The target is a winged helix-turn-helix domain-containing protein from Rhodospirillum rubrum.

Target sequence: MIPSARPPAGAGAQSQEDLILDHLESGRALNAAQAWTLYDCQRLAARIHTLRARGYRIDTRRQGGSALYQLDDYLADARATAGPCLGDP

Starting binder, a helical 93-residue minibinder: QSKKEKIQIFRKQLKNFLDDELDELIKDVEEEYADKSKKERKKILLKYMKEMQKMIEIIFDEYASKKGKDFAKAAKDVINSILKEKYKYVENN

The site included a helical patch (target A32, A33, W36 and T37), nearby Q42, and two strands carrying R62 and S66, joined by a G64–G65 turn. All structures and outcomes here were computed, with no laboratory measurement behind them. Each mutant was built on and compared with the best design so far, called the working design. Substitutions always refer to the binder.

## Mutant 1

F17→H altered a ring resting on target A32, A33 and W36, while Y48→F altered one against target R62 and G65. This form was predicted to grip the target less tightly. F48 kept its contacts, but H17 lost target A33, suggesting that the smaller, more polar ring covered this nonpolar patch less well.

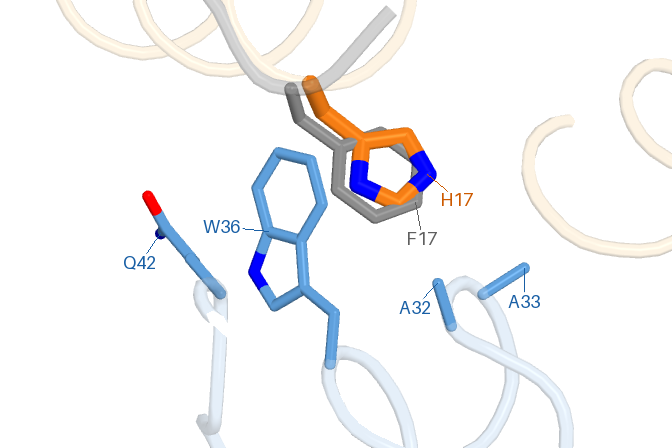
F17→H beside target A32, A33, W36 and Q42, with the old side chain gray, the new one orange and target residues blue. These views use one predicted model apiece and draw its polar contacts as dashes; some don't hold up in repeat predictions, and the text doesn't count them.

## Mutant 2

E32→Q, E51→R, F60→H and Y63→H came together. E32 had formed a salt bridge with target R62, E51 had touched target G64, F60 target A33, W36 and T37, and Y63 target T37. The mutant was a much weaker predicted binder. The pose shifted, and Q32 and H60 held no steady contacts. Losing both a charge pair and hydrophobic packing probably outweighed H63's new hydrogen bond to target T37.

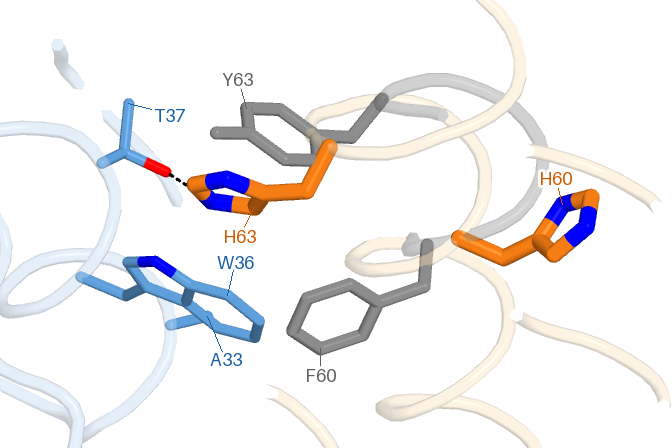
Y63→H and F60→H near target A33, W36 and T37, with the old binder laid onto the new pose.

## Mutant 3

L14→W and E51→Q changed residues lying against target W36 and G64, respectively. Predicted binding fell sharply. Both contacts survived, but the pose moved, separating binder F10 from target W36 and binder L25 and Y48 from target G65. The bulky tryptophan may have crowded the interface.

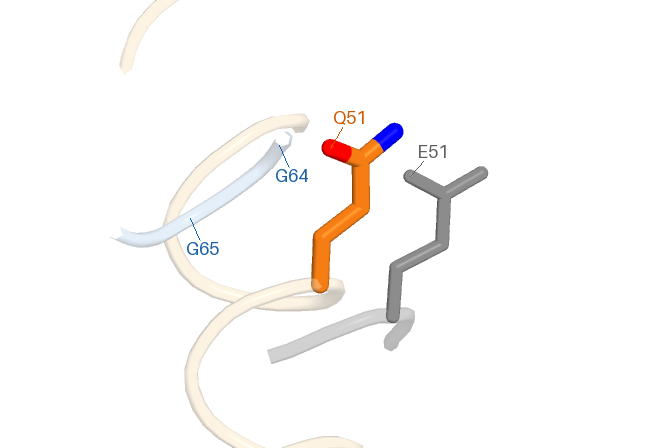
E51→Q beside target G64 and G65.

## Mutant 4

F10→Y and F17→K replaced two rings that met target W36. The mutant showed greatly reduced binding in the prediction. No reliable pose emerged, so contacts could not be read, though burying a charged lysine on a nonpolar patch would plausibly be costly.

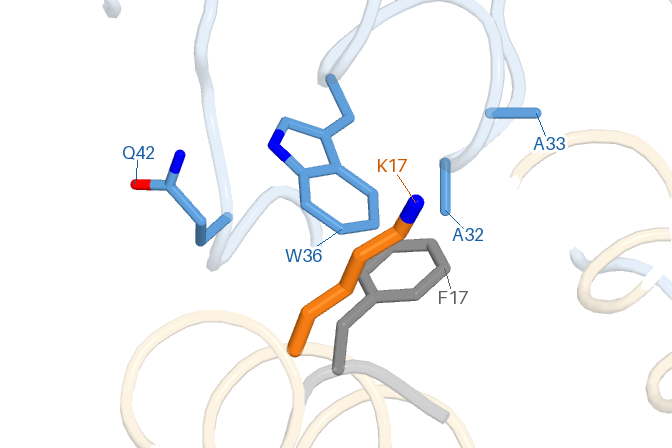
F17→K with target A32, A33, W36 and Q42.

## Mutant 5

I56→F enlarged a residue that only grazed target A33, and Y87→M changed one in helix 3 with no lasting target contact. Under these substitutions, computed binding was better, and this became the working design. F56 lay against target A33 and S66, and binder M55 reached target Q63. The ring probably filled spare room between the target's helix and strand, although Y87→M could have contributed.

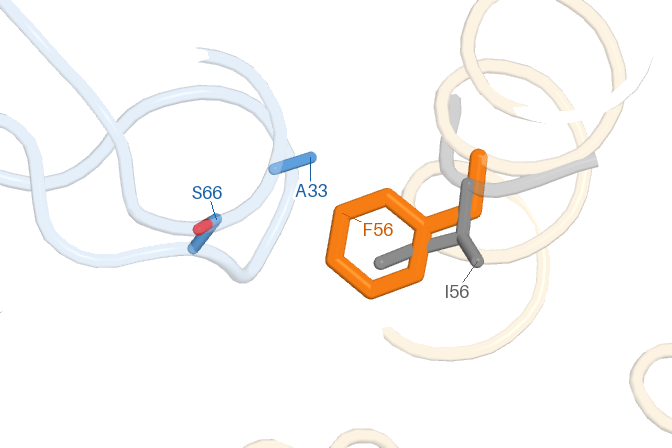
I56→F beside target A33 and S66.

## Mutant 6

E51→L, M52→L, M55→N and I59→R all fell in helix 2. The first three positions had lined the target's Q63–G65 stretch, with M52 making a backbone hydrogen bond to target G64, while I59 had covered target A33 and T37. Predicted binding was far inferior to the working design's. No dependable pose remained. Arginine on a largely nonpolar surface was one suspect among four.

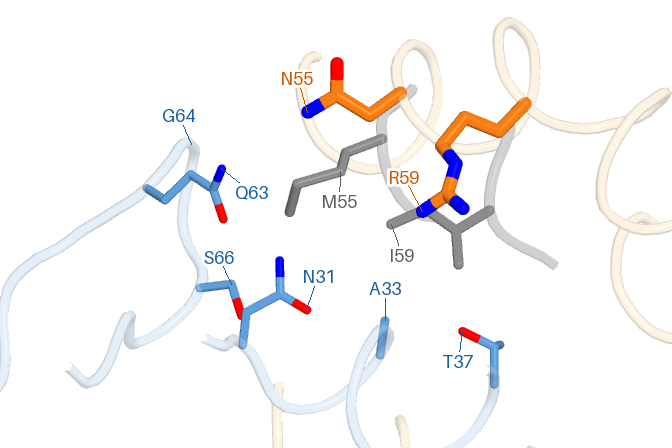
I59→R and M55→N near target A33, T37, Q63 and G64, with the mutant laid onto the earlier pose.

## Mutant 7

E21→R changed a residue brushing target A32 and S66, and L25→H one resting on target G65. This form was expected to grip far less tightly. Its placement was uncertain. Glycine has no side chain, so leucine may have fitted against the turn in a way histidine could not.

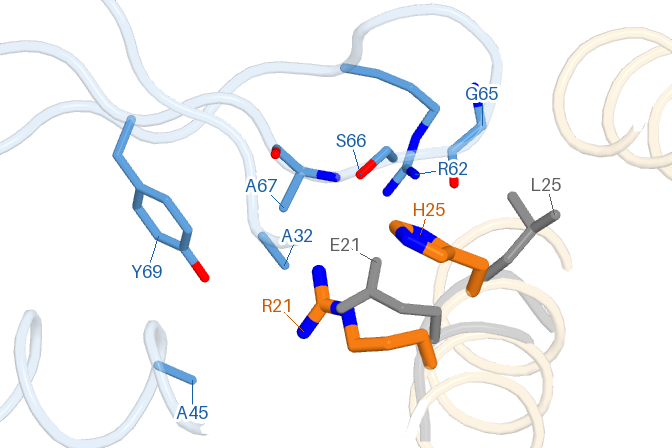
E21→R and L25→H near target A32, R62, G65 and S66, with the mutant laid onto the earlier pose.

## Mutant 8

F17→L removed the ring over target A32, A33 and W36, and E32→Y removed an acid paired with target R62. The result was a weaker binder in the model. L17 reached only target W36, and Y32 touched target P84 instead of R62. Reduced coverage and the missing salt bridge could each explain the decline.

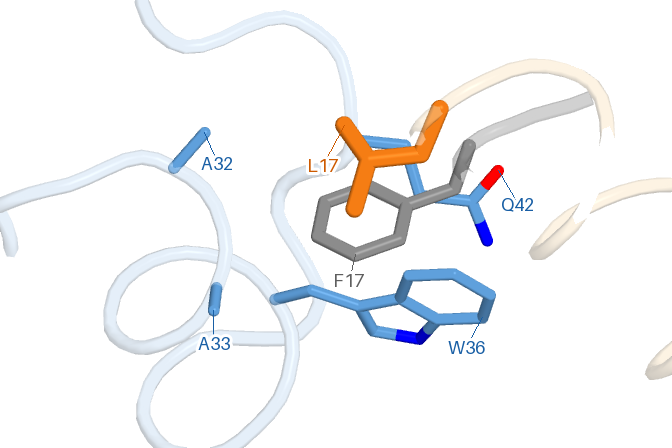
F17→L with target A32, A33, W36 and Q42.

## Mutant 9

L25→A and F60→L shrank the residues covering target G65 and target A33, W36 and T37, respectively. Modelled binding dropped steeply. A25 merely skimmed target R62, and L60 retained only target W36. Both remained nonpolar, so size and shape apparently mattered too.

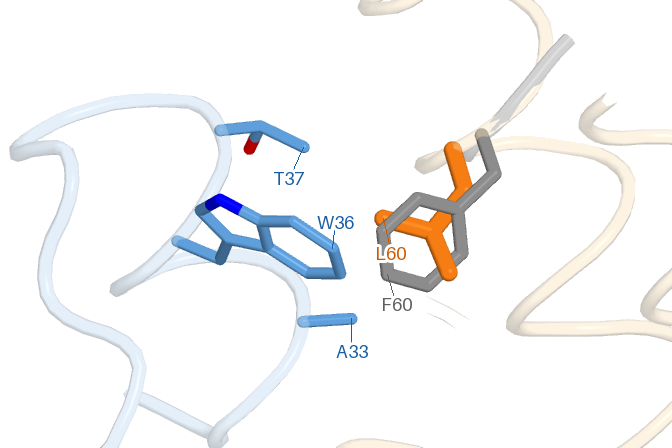
F60→L beside target A33, W36 and T37.

## Mutant 10

L14→V, E21→I, L25→I and E51→Y changed residues that had met target W36, A32 and S66 (lightly), G65, and G64, in that order. The mutant showed much poorer predicted binding. It could not be placed with confidence. Valine and isoleucine branch close to the backbone, which might have disturbed helix 1 or its fit.

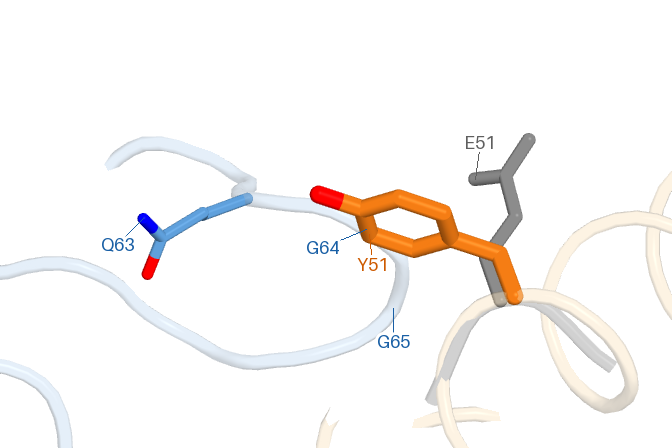
E51→Y near target Q63, G64 and G65, with the mutant laid onto the earlier pose.

## Mutant 11

I9→T changed a residue without steady target contact, and E21→N one at the fringe of target A32 and S66. With this pair, predicted binding was better, and both were carried forward. T9 stayed out of the interface and N21 only brushed target A32, so the contacts did not explain the gain.

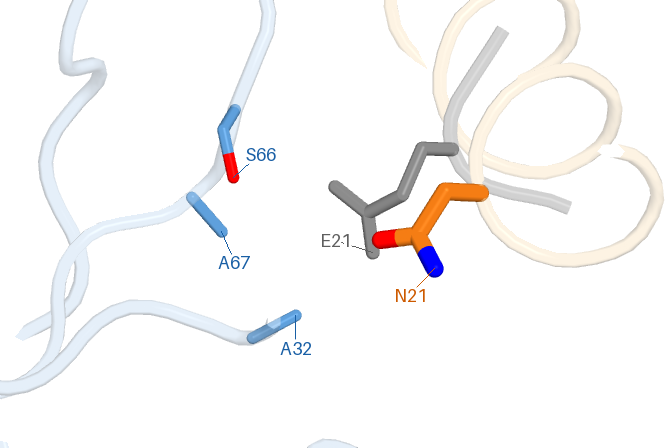
E21→N near target A32, S66 and A67.

## Mutant 12

F10→P and L14→D replaced two hydrophobic neighbours of target W36. For binding, the mutant was computed to be far inferior to the working design. No trustworthy pose was found. Proline interrupts helical hydrogen bonding and aspartate is hard to bury, so either could have done the damage.

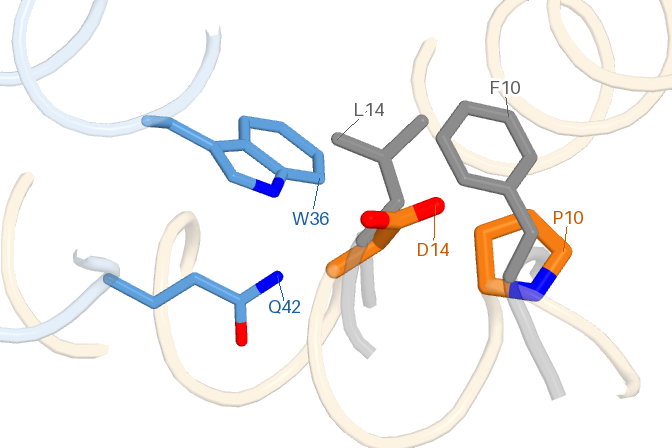
L14→D and F10→P with target W36 and Q42.

## Mutant 13

I7→V and K76→A changed residues lacking steady target contacts. Alongside them, N21→Q lengthened the residue grazing target A32, and Y48→E replaced a ring lying on target R62, G64 and G65. This form was predicted to grip more tightly and became the working design. Q21 hydrogen-bonded to target S66, while E48 formed a salt bridge with target R62 and a hydrogen bond to the target's G65 backbone. These polar pairings were the likeliest explanation, though no substitution was tested alone.

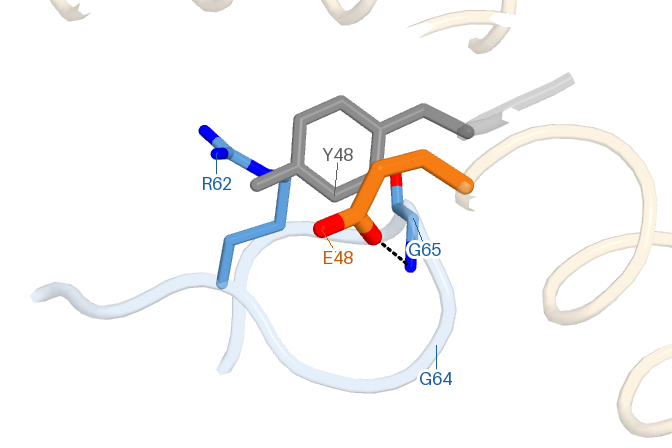
Y48→E beside target R62, G64 and G65.

## Mutant 14

E24→V changed a residue skimming target A67 and Y69, and E32→R reversed a charge paired with target R62. This was a weaker predicted binder than the working design. V24 made no steady contact, R32 sat near target R62, and the hydrogen bonds from binder Q21 and E48 disappeared. Repulsion between the arginines was a likely cause, even with binder D28 now bridging to target R62.

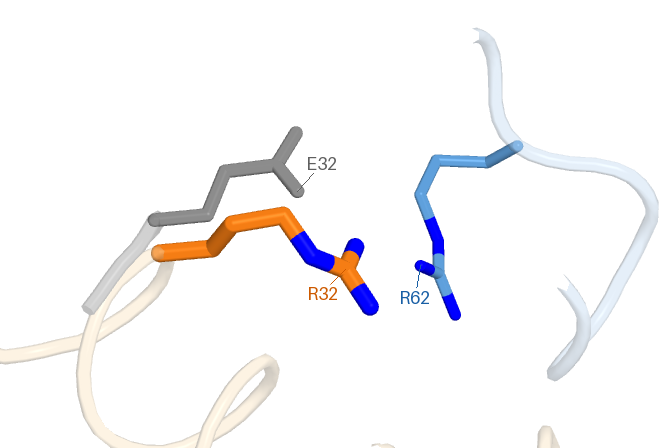
E32→R beside target R62.

## Mutant 15

E48→N removed the acid engaging target R62 and G65, and F60→V the ring over target A33, W36 and T37. Expected binding went down a long way. N48 only rested on target G65, and V60 only on target W36. Weakening both sides of the site at once probably accounted for the fall.

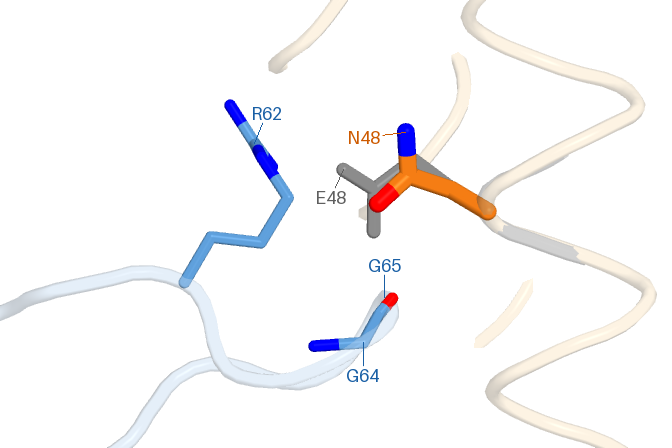
E48→N near target R62, G64 and G65, with the old binder laid onto the new pose.

## Mutant 16

Q21→K replaced the hydrogen-bond partner of target S66, and Y33→E a residue just within reach of target R62. The mutant showed severely reduced binding in the model. It adopted a different pose, with K21 bridging to target D40 and E33 to target R43. These new charge pairs apparently could not replace the original fit.

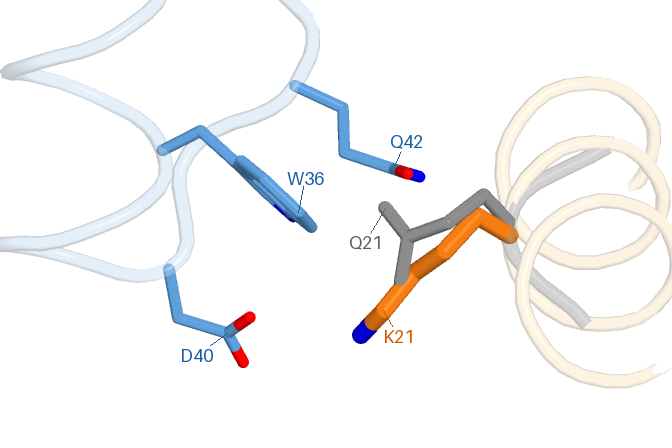
Q21→K with target W36, D40 and Q42, with the old binder laid onto the new pose.

## Mutant 17

L25→K and E48→K changed two residues on target G65, the second also paired with target R62. Under these substitutions, predicted binding was much worse. K25 hydrogen-bonded to the target's G65 backbone, but K48 brought positive charge near target R62, and binder Q21 and F56 lost target S66. Repulsion and the loss of leucine's packing plausibly both contributed.

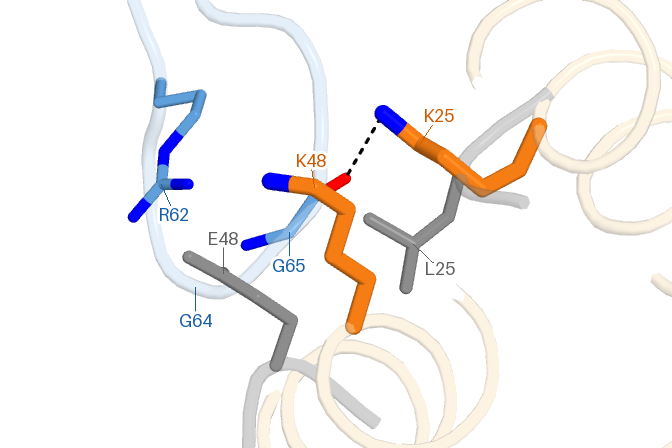
E48→K and L25→K beside target R62, G64 and G65.

## Mutant 18

F10→V and Y63→L removed rings from target W36 and T37, respectively. The mutant's modelled binding was far inferior to the working design's. L63 still touched target T37, but binder I59 no longer did, and V10 held no steady contact. Valine was probably too short to reach the target's tryptophan.

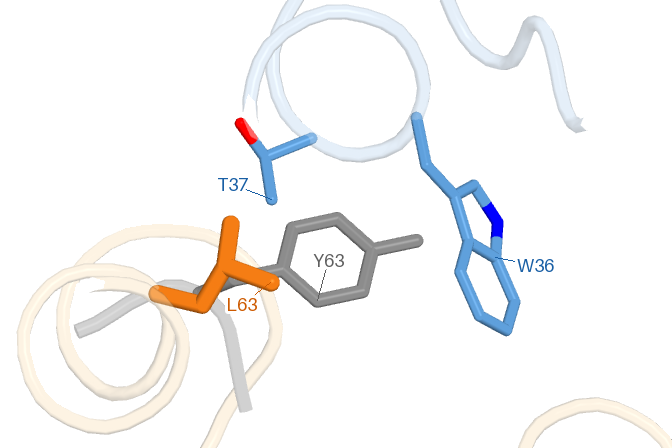
Y63→L beside target W36 and T37.

## What the predictions favor

The best design was mutant 13, with a confidently modelled interface and far better predicted binding than the start. It carried I7→V, I9→T, E21→Q, Y48→E, I56→F, K76→A and Y87→M.

Final sequence: QSKKEKVQTFRKQLKNFLDDQLDELIKDVEEEYADKSKKERKKILLKEMKEMQKMFEIIFDEYASKKGKDFAKAAADVINSILKEKMKYVENN

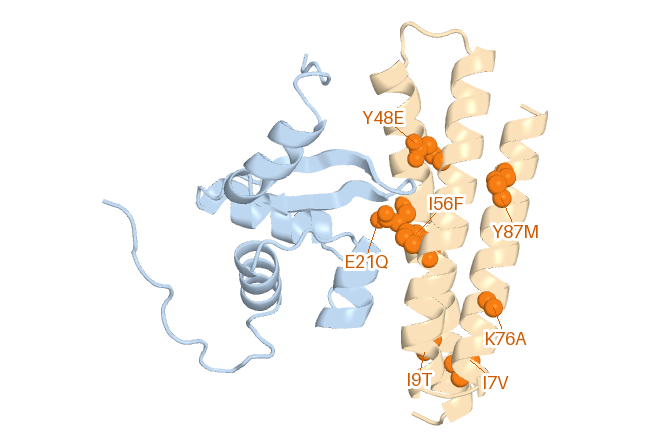
The final complex, with the target pale blue, the binder pale orange and side chains that differ from the start as orange spheres.

Because substitutions always came in groups, preferences at single positions remain inferences. On the target's helical patch, the predictions favor broad hydrophobic coverage: binder F10, L14, F17 and F60 around target W36, F56 across target A33 and S66, and I59 and Y63 on target T37. At the target's glycine turn, they favor close packing by binder L25, E51 and M52, with M52's backbone hydrogen bond. Nearby, they favor acids at binder positions 32 and 48 for target R62, and a neutral glutamine at 21 for target S66.

The predictions argue against positive charge facing target R62, against shrinking the aromatic residues or making them more polar, and against charge, proline or excess bulk among the binder's hydrophobic residues around target W36.